# Mutating an antibody against a Nonlabens glutaredoxin domain

The target is a glutaredoxin domain-containing protein from Nonlabens, or possibly one domain of it.

Target sequence: MKSLFVLLFLFTRALAFSQTETSTQQETQLIVYGIDDCHYCHDSRALLDKNKVEYTFYDVDTNVAKRKEMIEGLKAASIDLKNLNMPVIKKSGRYLINDGDFDQFLEKLIPFTKDHVSKS

Starting antibody Fv: VH: QVQLQESGPGLVKPSETLSLTCTVSGYSLKKISLLGWIRQPPGKGLEWIGSIFDGVVPDYNPSLKTRVTISVDTSKNQFSLKLSSVTAADTAVYYCARERVIFGGSQLRFLNVFDIWGQGTMVTVSS VL: QSALTQPPSASGSPGQSVTISCTGTSSDVGLLEDVSWYQQHPGKAPKLMIYEVSKRPSGVPDRFSGSKSGNTASLTVSGLQAEDEADYYCSSSASSTMTVFGGGTKLTVL

Here is the predicted structure of the unmutated complex.
């Protein structure tokens, strides 16, 4: 009887996982961190629009909270912040970074938005 | 035009916490910033203590990391240093400084250079 | 402790040129791609003289110049003047997360 009580306690903890489903839904959102006056950001958004990909854009020069969110997230993902190029693309806790070759970045952009198993 | 000014006690007892504040004028700390603390023992060279990026990402000298906290108060336009468990070896002039970060065009660049320094404040650790 | 080595002293007469070296002594400082130089007069805060190896901030005279070859960076002060008598520190990043200062060079104007 005491073991059944412990299992029921674990089941009540499992019901709290409904909050986890909300977090998972947020992880599927495509986020574009950029700057309104950045031509790379304009070109990236144009490509996303052409491919009918939904995304949320944040201007990290004017939006202090989203700039700090981006920086904290990149640090937590062990991404080097030196010479960081805009835009920064986030999906499912993963990032696509422009490492200085913007043509290669654009080639990777649409595959990145579609790859739910890009564990790499 | 941008100016930094250190303030805090000049005398700290061993085992206590050294606490310093740097007041920034001519630049808002709500904007992107990289702010650091450097110290210099009497007659010796410069030692980087740590820096804080945009008020949210600190980075500390590994030799001091367990004793150091750097934080930013954007409402007061100040940033601070706390160094715990001090000894005589922590006696030094303490400088606050701005480390140069440029957000130009599409790129965020760290120049790894302290371009603006405070005047420095002497802290003596003595019984 | 310091991964950057400087000579402890250097000297020259007014009007001459003096070069101060800064040598990386560990793999942590690598190729010295971001070396900066600071001038410090007694009782004063350091002042930035050179950044990114060879660039001068606004207000620094062009008689101050920087260069590198291999893992050694150099600060050259030409047209030496009495006010150039000071301590000079090089600095570089180490392991992408740490700033390192050289031990300093006392420049004497004879």
């Amino acid at each position: 009887m005491k073991s059944l009580f412990v299992l029921l306690f674990l089941f009540t903890r499992a019901l709290a996982f409904s909050q986890t489903e909300t977090s998972t839904q947020q992880e599927t959102q495509l986020i574009v961190y950029g700057i309104d006056d950045c031509h790379y950001c304009h070109d990236s958004r144009a490509l996303l629009d052409k491919n009918k990909v939904e995304y949320t854009f944040y201007d990290v020069d004017t939006n202090v909270a989203k700039r700090k969110e981006m920086i904290e997230g990149l640090k937590a993902a062990s991404i080097d912040l030196k010479n960081l190029n805009m835009p920064v693309i986030k999906k499912s806790g993963r990032y696509l970074i422009n490492d200085g070759d913007f043509d290669q970045f654009l080639e990777k952009l649409i595959p990145f938005t579609k790859d739910h198993v890009s564990k790499s | 035009q941008v100016q930094l000014q250190e303030s805090g006690p000049g005398l700290v007892k061993p085992s206590e916490t050294l606490s310093l504040t740097c007041t920034v004028s001519g630049y808002s700390l709500k904007k992107i910033s990289l702010l650091g603390w450097i110290r210099q023992p009497p007659g010796k060279g410069l030692e980087w203590i740590g820096s804080i990026f945009d008020g949210v990402v600190p980075d500390y000298n590994p030799s001091l990391k367990t004793r150091v906290t750097i934080s930013v108060d954007t409402s007061k336009n100040q940033f601070s240093l706390k160094l715990s468990s001090v000894t005589a070896a922590d006696t030094a002039v303490y400088y606050c400084a701005r480390e140069r970060v440029i957000f130009g065009g599409s790129q965020l660049r760290f120049l790894n250079v302290f371009d603006i320094w405070g005047q420095g404040t002497m802290v003596t650790v003595s019984s | 402790q310091s991964a950057l080595t400087q000579p402890p002293s250097a000297s020259g007469s007014p009007g001459q040129s003096v070069t101060i070296s800064c040598t990386g002594t560990s793999s942590d400082v690598g190729l010295l791609e971001d070396v900066s130089w600071y001038q410090q007069h007694p009782g004063k805060a350091p002042k930035l003289m050179i950044y990114e190896v060879s660039k001068r901030p606004s207000g620094v005279p062009d008689r101050f110049s920087g260069s590198k070859s291999g893992n050694t960076a150099s600060l050259t002060v030409s047209g030496l003047q009495a006010e150039d008598e000071a301590d000079y520190y090089c600095s570089s990043s180490a392991s992408s997360t740490m700033t390192v200062f050289g031990g300093g060079t006392k420049l004497t104007v004879l």

The site spans a helix bearing Arg67, Lys68, Ile71, Glu72 and Lys75, a loop and strand from Asp80 to Met86, and a patch around Cys38. Antibody residues carry H: (heavy) or L: (light) and are numbered sequentially along each chain; target residues have no prefix.

Binding was never measured: all structures and outcomes here are computed. Each variant is built on and compared with the current lead, initially the starting Fv, and its mutations carry forward only if it takes over.

## H:Lys30Ser + H:Phe53Leu

What do smaller side chains in CDR-H1 and CDR-H2 do?

Prediction: The pair is predicted to boost binding greatly and becomes the current lead. Position 30 keeps its backbone hydrogen bond to Arg67. H:Leu53 retains phenylalanine's contact with Ile71 but not Leu81, while H:Phe110 gains a backbone hydrogen bond with Lys82. Less bulk may let the loops settle differently, though this variant cannot separate the two mutations.

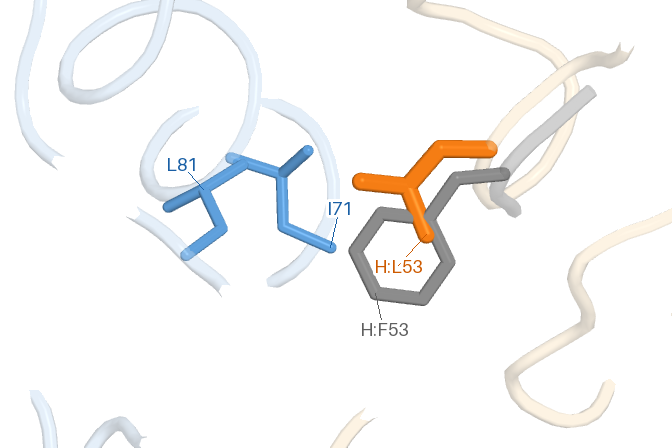
H:Phe53Leu beside Ile71 and Leu81, with the old side chain gray, the new one orange and target residues blue. In every panel, a dashed line is a polar contact in that particular model; only those that persist from model to model count as bonds in the text.

## H:Leu108Gly + H:Phe110Tyr

What follows when CDR-H3 loses a side chain and gains a hydroxyl?

Prediction: Predicted affinity decreases sharply, and the variant cannot be placed reliably. In the current lead, these positions form backbone hydrogen bonds with Leu84 and Lys82, and the phenyl ring rests against Leu81. Glycine may loosen the loop, or the hydroxyl may suit that nonpolar spot poorly.

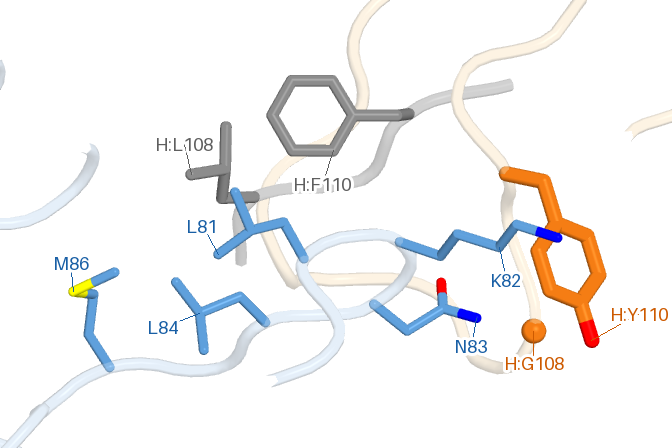
H:Leu108Gly + H:Phe110Tyr overlaid on the current lead's pose, with Leu81, Lys82, Asn83, Leu84 and Met86.

## H:Gly105Pro + L:Ser95Asn

How does proline in CDR-H3 fare with asparagine in CDR-L3?

Prediction: This variant outperforms in silico, and both mutations are kept. Position 105 only grazes Ile35 and Cys38 before and after, and neither L:Ser95 nor L:Asn95 makes lasting target contact. H:Leu53 now reaches Leu81. Proline might stiffen the loop, but the contacts explain little.

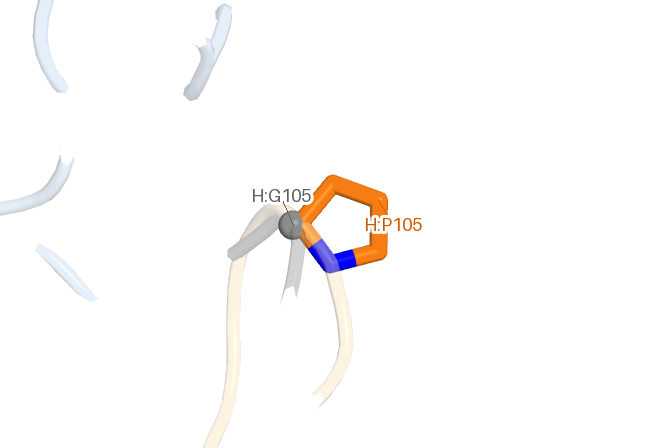
H:Gly105Pro in close-up, with no target residue near enough to draw.

## H:Asp54Tyr

What happens when an aromatic ring replaces an acid in CDR-H2?

Prediction: Tyrosine is predicted to destabilize the complex severely. H:Asp54 forms salt bridges with Arg67 and Lys68. Tyrosine loses them, instead lying against Arg67, Ile71 and Leu84 and hydrogen bonding to the Leu81 backbone, while H:Leu53 loses Ile71 and Leu81. The new contacts apparently cannot replace a small acid between basic residues.

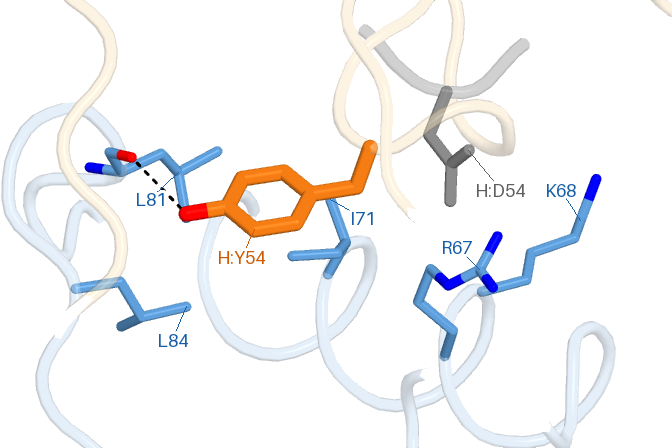
H:Asp54Tyr with Arg67, Lys68, Ile71, Leu81 and Leu84.

## H:Val56Ile

What does one extra carbon do in CDR-H2?

Prediction: It is predicted to diminish binding. Isoleucine keeps valine's contacts with Lys68 and Glu72 and adds Ile71, but H:Leu53 and H:Val57 both lose Ile71. The larger side chain may push its neighbors off the helix.

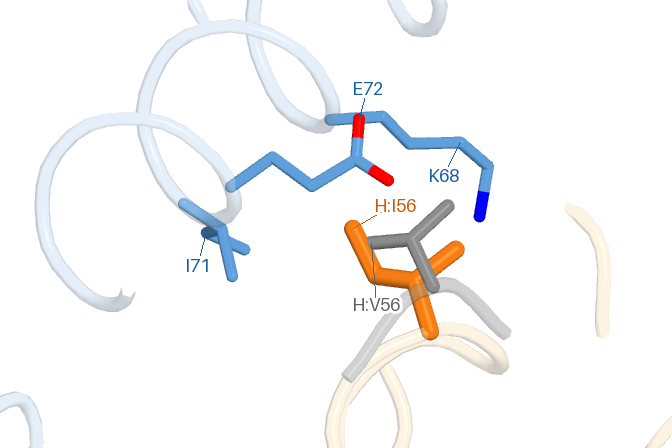
H:Val56Ile with Lys68, Ile71 and Glu72.

## H:Val57Tyr + H:Leu108Phe

How do aromatic rings fare in CDR-H2 and CDR-H3 together?

Prediction: The variant underperforms badly in silico, and its binding position is uncertain. In the current lead, H:Val57 lies against Ile71, Glu72 and Lys75, and H:Leu108 against Leu84 and Met86. Either ring could be too bulky.

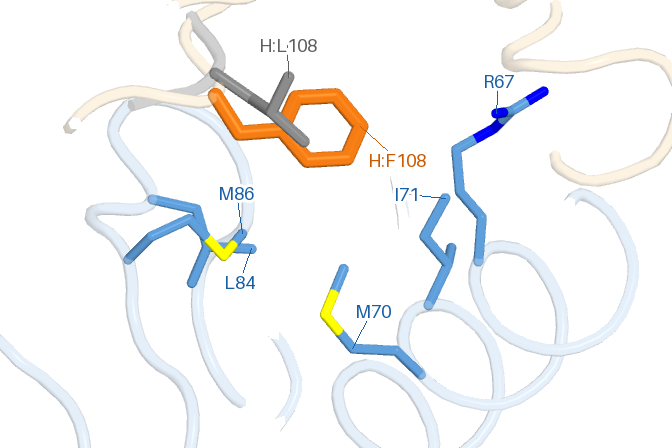
H:Leu108Phe with Arg67, Met70, Ile71, Leu84 and Met86.

## H:Phe110Ile

What comes of trading a CDR-H3 ring for a branched side chain?

Prediction: Predicted affinity increases, making this the current lead. Isoleucine keeps the Leu81 contact and backbone pairing with Lys82, and adds close contact and further hydrogen bonding with that lysine. H:Phe103 also reaches Val60 and Arg67, although L:Ser93 loses its bond to Lys82. A compact nonpolar group seems to seat the loop better.

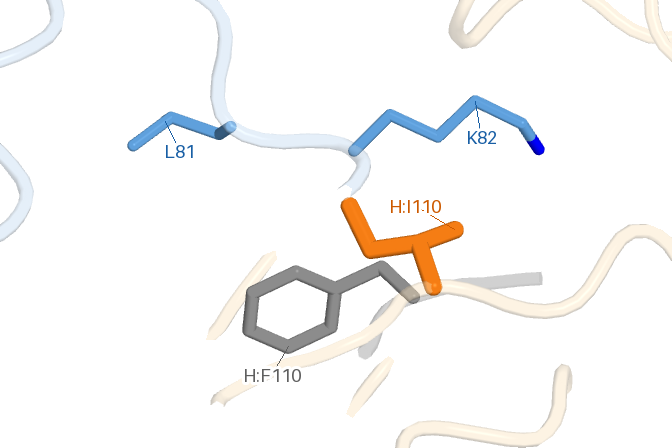
H:Phe110Ile with Leu81 and Lys82.

## H:Ile32Leu + H:Val56Tyr

What is the effect of an isomer swap in CDR-H1 plus a ring in CDR-H2?

Prediction: The combination is predicted to destabilize the complex strongly. Position 32 still meets Arg67, but H:Tyr56 lacks the Ile71 contact that valine makes in the current lead. The salt bridge from H:Asp54 to Lys68 and the bond from H:Ser30 to Arg67 disappear. Crowding at position 56 is plausible, though not isolated.

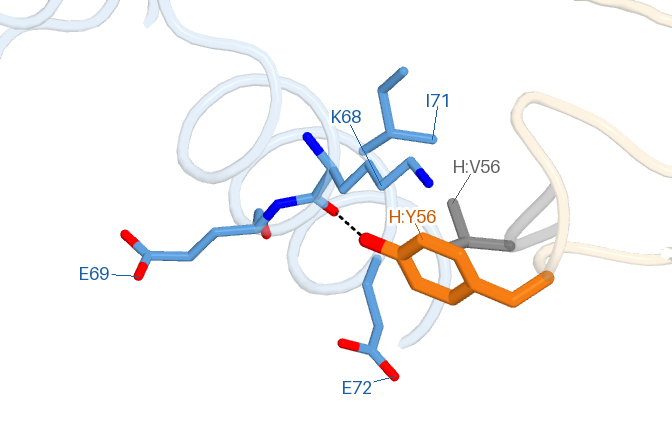
H:Val56Tyr with Lys68, Glu69, Ile71 and Glu72.

## H:Ile110Glu

How does a negative charge fare at this CDR-H3 position?

Prediction: Glutamate underperforms in silico. It keeps the backbone pairing with Lys82 but forms no salt bridge there, and the Leu81 contact is lost. L:Ser96 also releases Asp80. Nonpolar contact with Leu81 appears more useful than an opposite charge near the lysine.

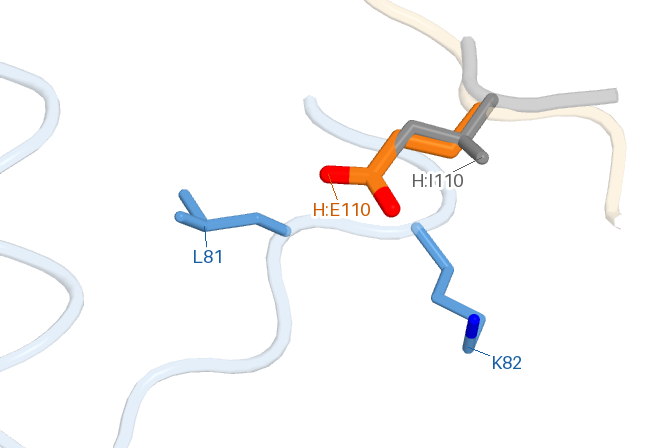
H:Ile110Glu with Leu81 and Lys82.

## H:Val56Pro + H:Pro105Glu

What results from adding proline to CDR-H2 while replacing it in CDR-H3?

Prediction: A large decrease in affinity is predicted. H:Pro56 keeps Glu72 but loses Lys68 and Ile71, and H:Asp54 detaches from Lys68. H:Glu105 only brushes Asp37 and Cys38, where proline sits snugly in the current lead. Loop distortion or repulsion from Asp37 could each contribute.

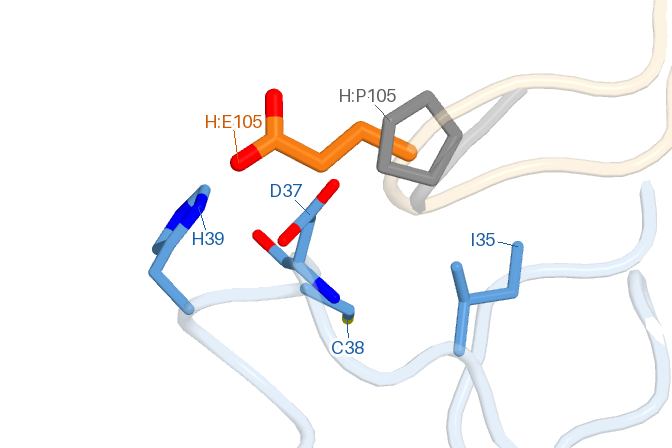
H:Pro105Glu with Ile35, Asp37, Cys38 and His39.

## H:Leu108Ile + L:Ser96Arg

How do an isomer in CDR-H3 and a positive charge in CDR-L3 combine?

Prediction: Predicted affinity is essentially unchanged, so the current lead stays. H:Ile108 preserves the backbone bond with Leu84 and adds contact with Leu84 and Met86. L:Arg96 loses serine's hydrogen bond to Asp80 and forms no salt bridge. The effects may be small or may cancel.

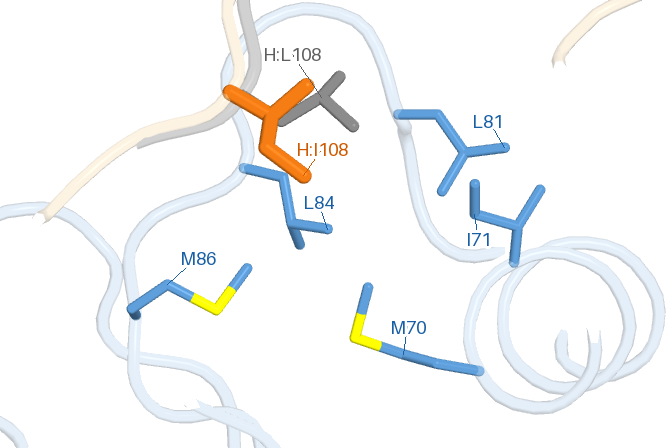
H:Leu108Ile with Met70, Ile71, Leu81, Leu84 and Met86.

## H:Ile32Val + H:Val56Ser

What does trimming these CDR-H1 and CDR-H2 side chains do?

Prediction: The pair is predicted to diminish binding. H:Val32 still meets Arg67, but H:Ser56 loses Lys68 and only skims Ile71 and Glu72. H:Asp54 again loses Lys68. Serine may offer too little nonpolar surface to brace the loop, though position 32 could contribute.

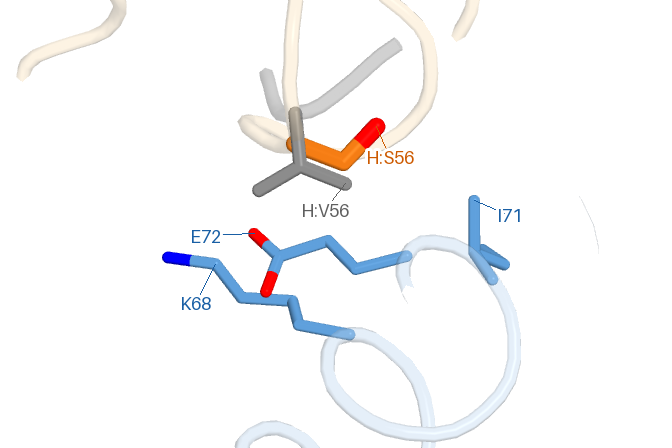
H:Val56Ser with Lys68, Ile71 and Glu72.

## H:Lys31Leu

What happens when CDR-H1 gives up a positive charge?

Prediction: The variant performs about equally in silico and is not kept. Both side chains make only glancing contact with Arg67, which probably explains the tolerance.

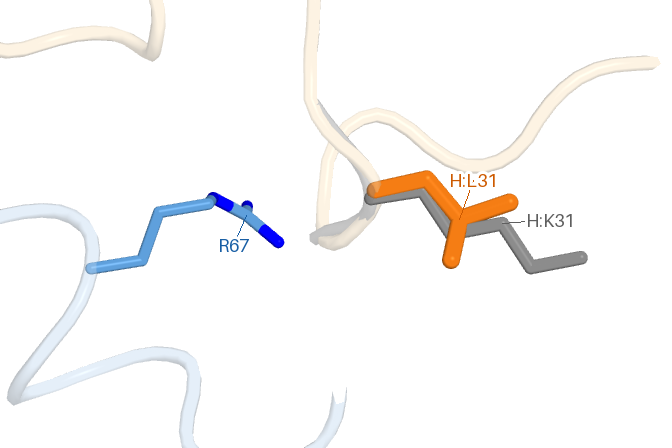
H:Lys31Leu beside Arg67.

## H:Ser30Lys

What does restoring the original CDR-H1 lysine do?

Prediction: Predicted binding holds about level, and serine stays. Either residue bonds to Arg67 through its backbone. This suggests that H:Phe53Leu supplied most of the first variant's gain, although the background has since changed.

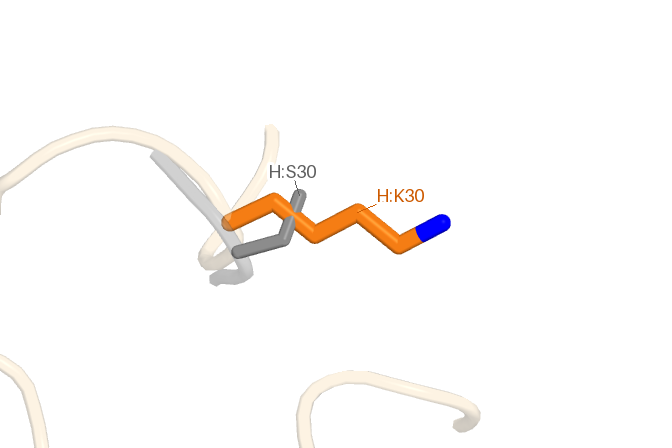
H:Ser30Lys in close-up, with no target residue within drawing range.

## The overall lead

The best design carries H:Lys30Ser + H:Phe53Leu + H:Gly105Pro + H:Phe110Ile + L:Ser95Asn. It far outperforms the starting Fv in silico, with a confidently modelled interface.

Final sequence: VH: QVQLQESGPGLVKPSETLSLTCTVSGYSLSKISLLGWIRQPPGKGLEWIGSILDGVVPDYNPSLKTRVTISVDTSKNQFSLKLSSVTAADTAVYYCARERVIFGPSQLRILNVFDIWGQGTMVTVSS VL: QSALTQPPSASGSPGQSVTISCTGTSSDVGLLEDVSWYQQHPGKAPKLMIYEVSKRPSGVPDRFSGSKSGNTASLTVSGLQAEDEADYYCSSSANSTMTVFGGGTKLTVL

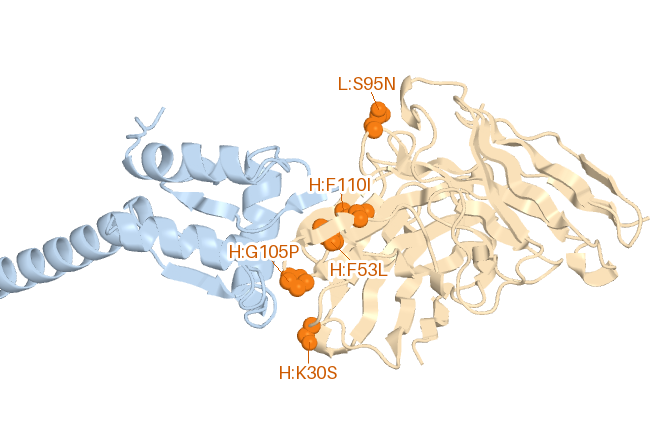
The whole final complex, with the target pale blue, the binder pale orange and side chains that differ from the start as orange spheres.

## What the target wants

Along the helix, the predictions favor a small acid, H:Asp54, pairing with Arg67 and Lys68, and compact nonpolar residues around Ile71: H:Leu53, H:Val56 and H:Val57. Every variant that replaces H:Val56 underperforms, although only isoleucine is tried alone.

Along Leu81 to Met86, they favor backbone hydrogen bonds from H:Ser106, H:Leu108 and H:Ile110, with leucine or isoleucine at 108 and isoleucine at 110. H:Phe103 covers Ile35 and Val60, and H:Pro105 meets Asp37 and Cys38, though proline's benefit is not isolated. The light chain adds a salt bridge from L:Asp34 to Lys82 and a hydrogen bond from L:Ser96 to Asp80. Heavy positions 30 and 31 appear tolerant.

The predictions argue against losing the acid at H:54, resizing H:Val56 or putting an acid at H:110. With less certainty, since these come in pairs, they also disfavor rings at H:57 or H:108 and glycine at H:108.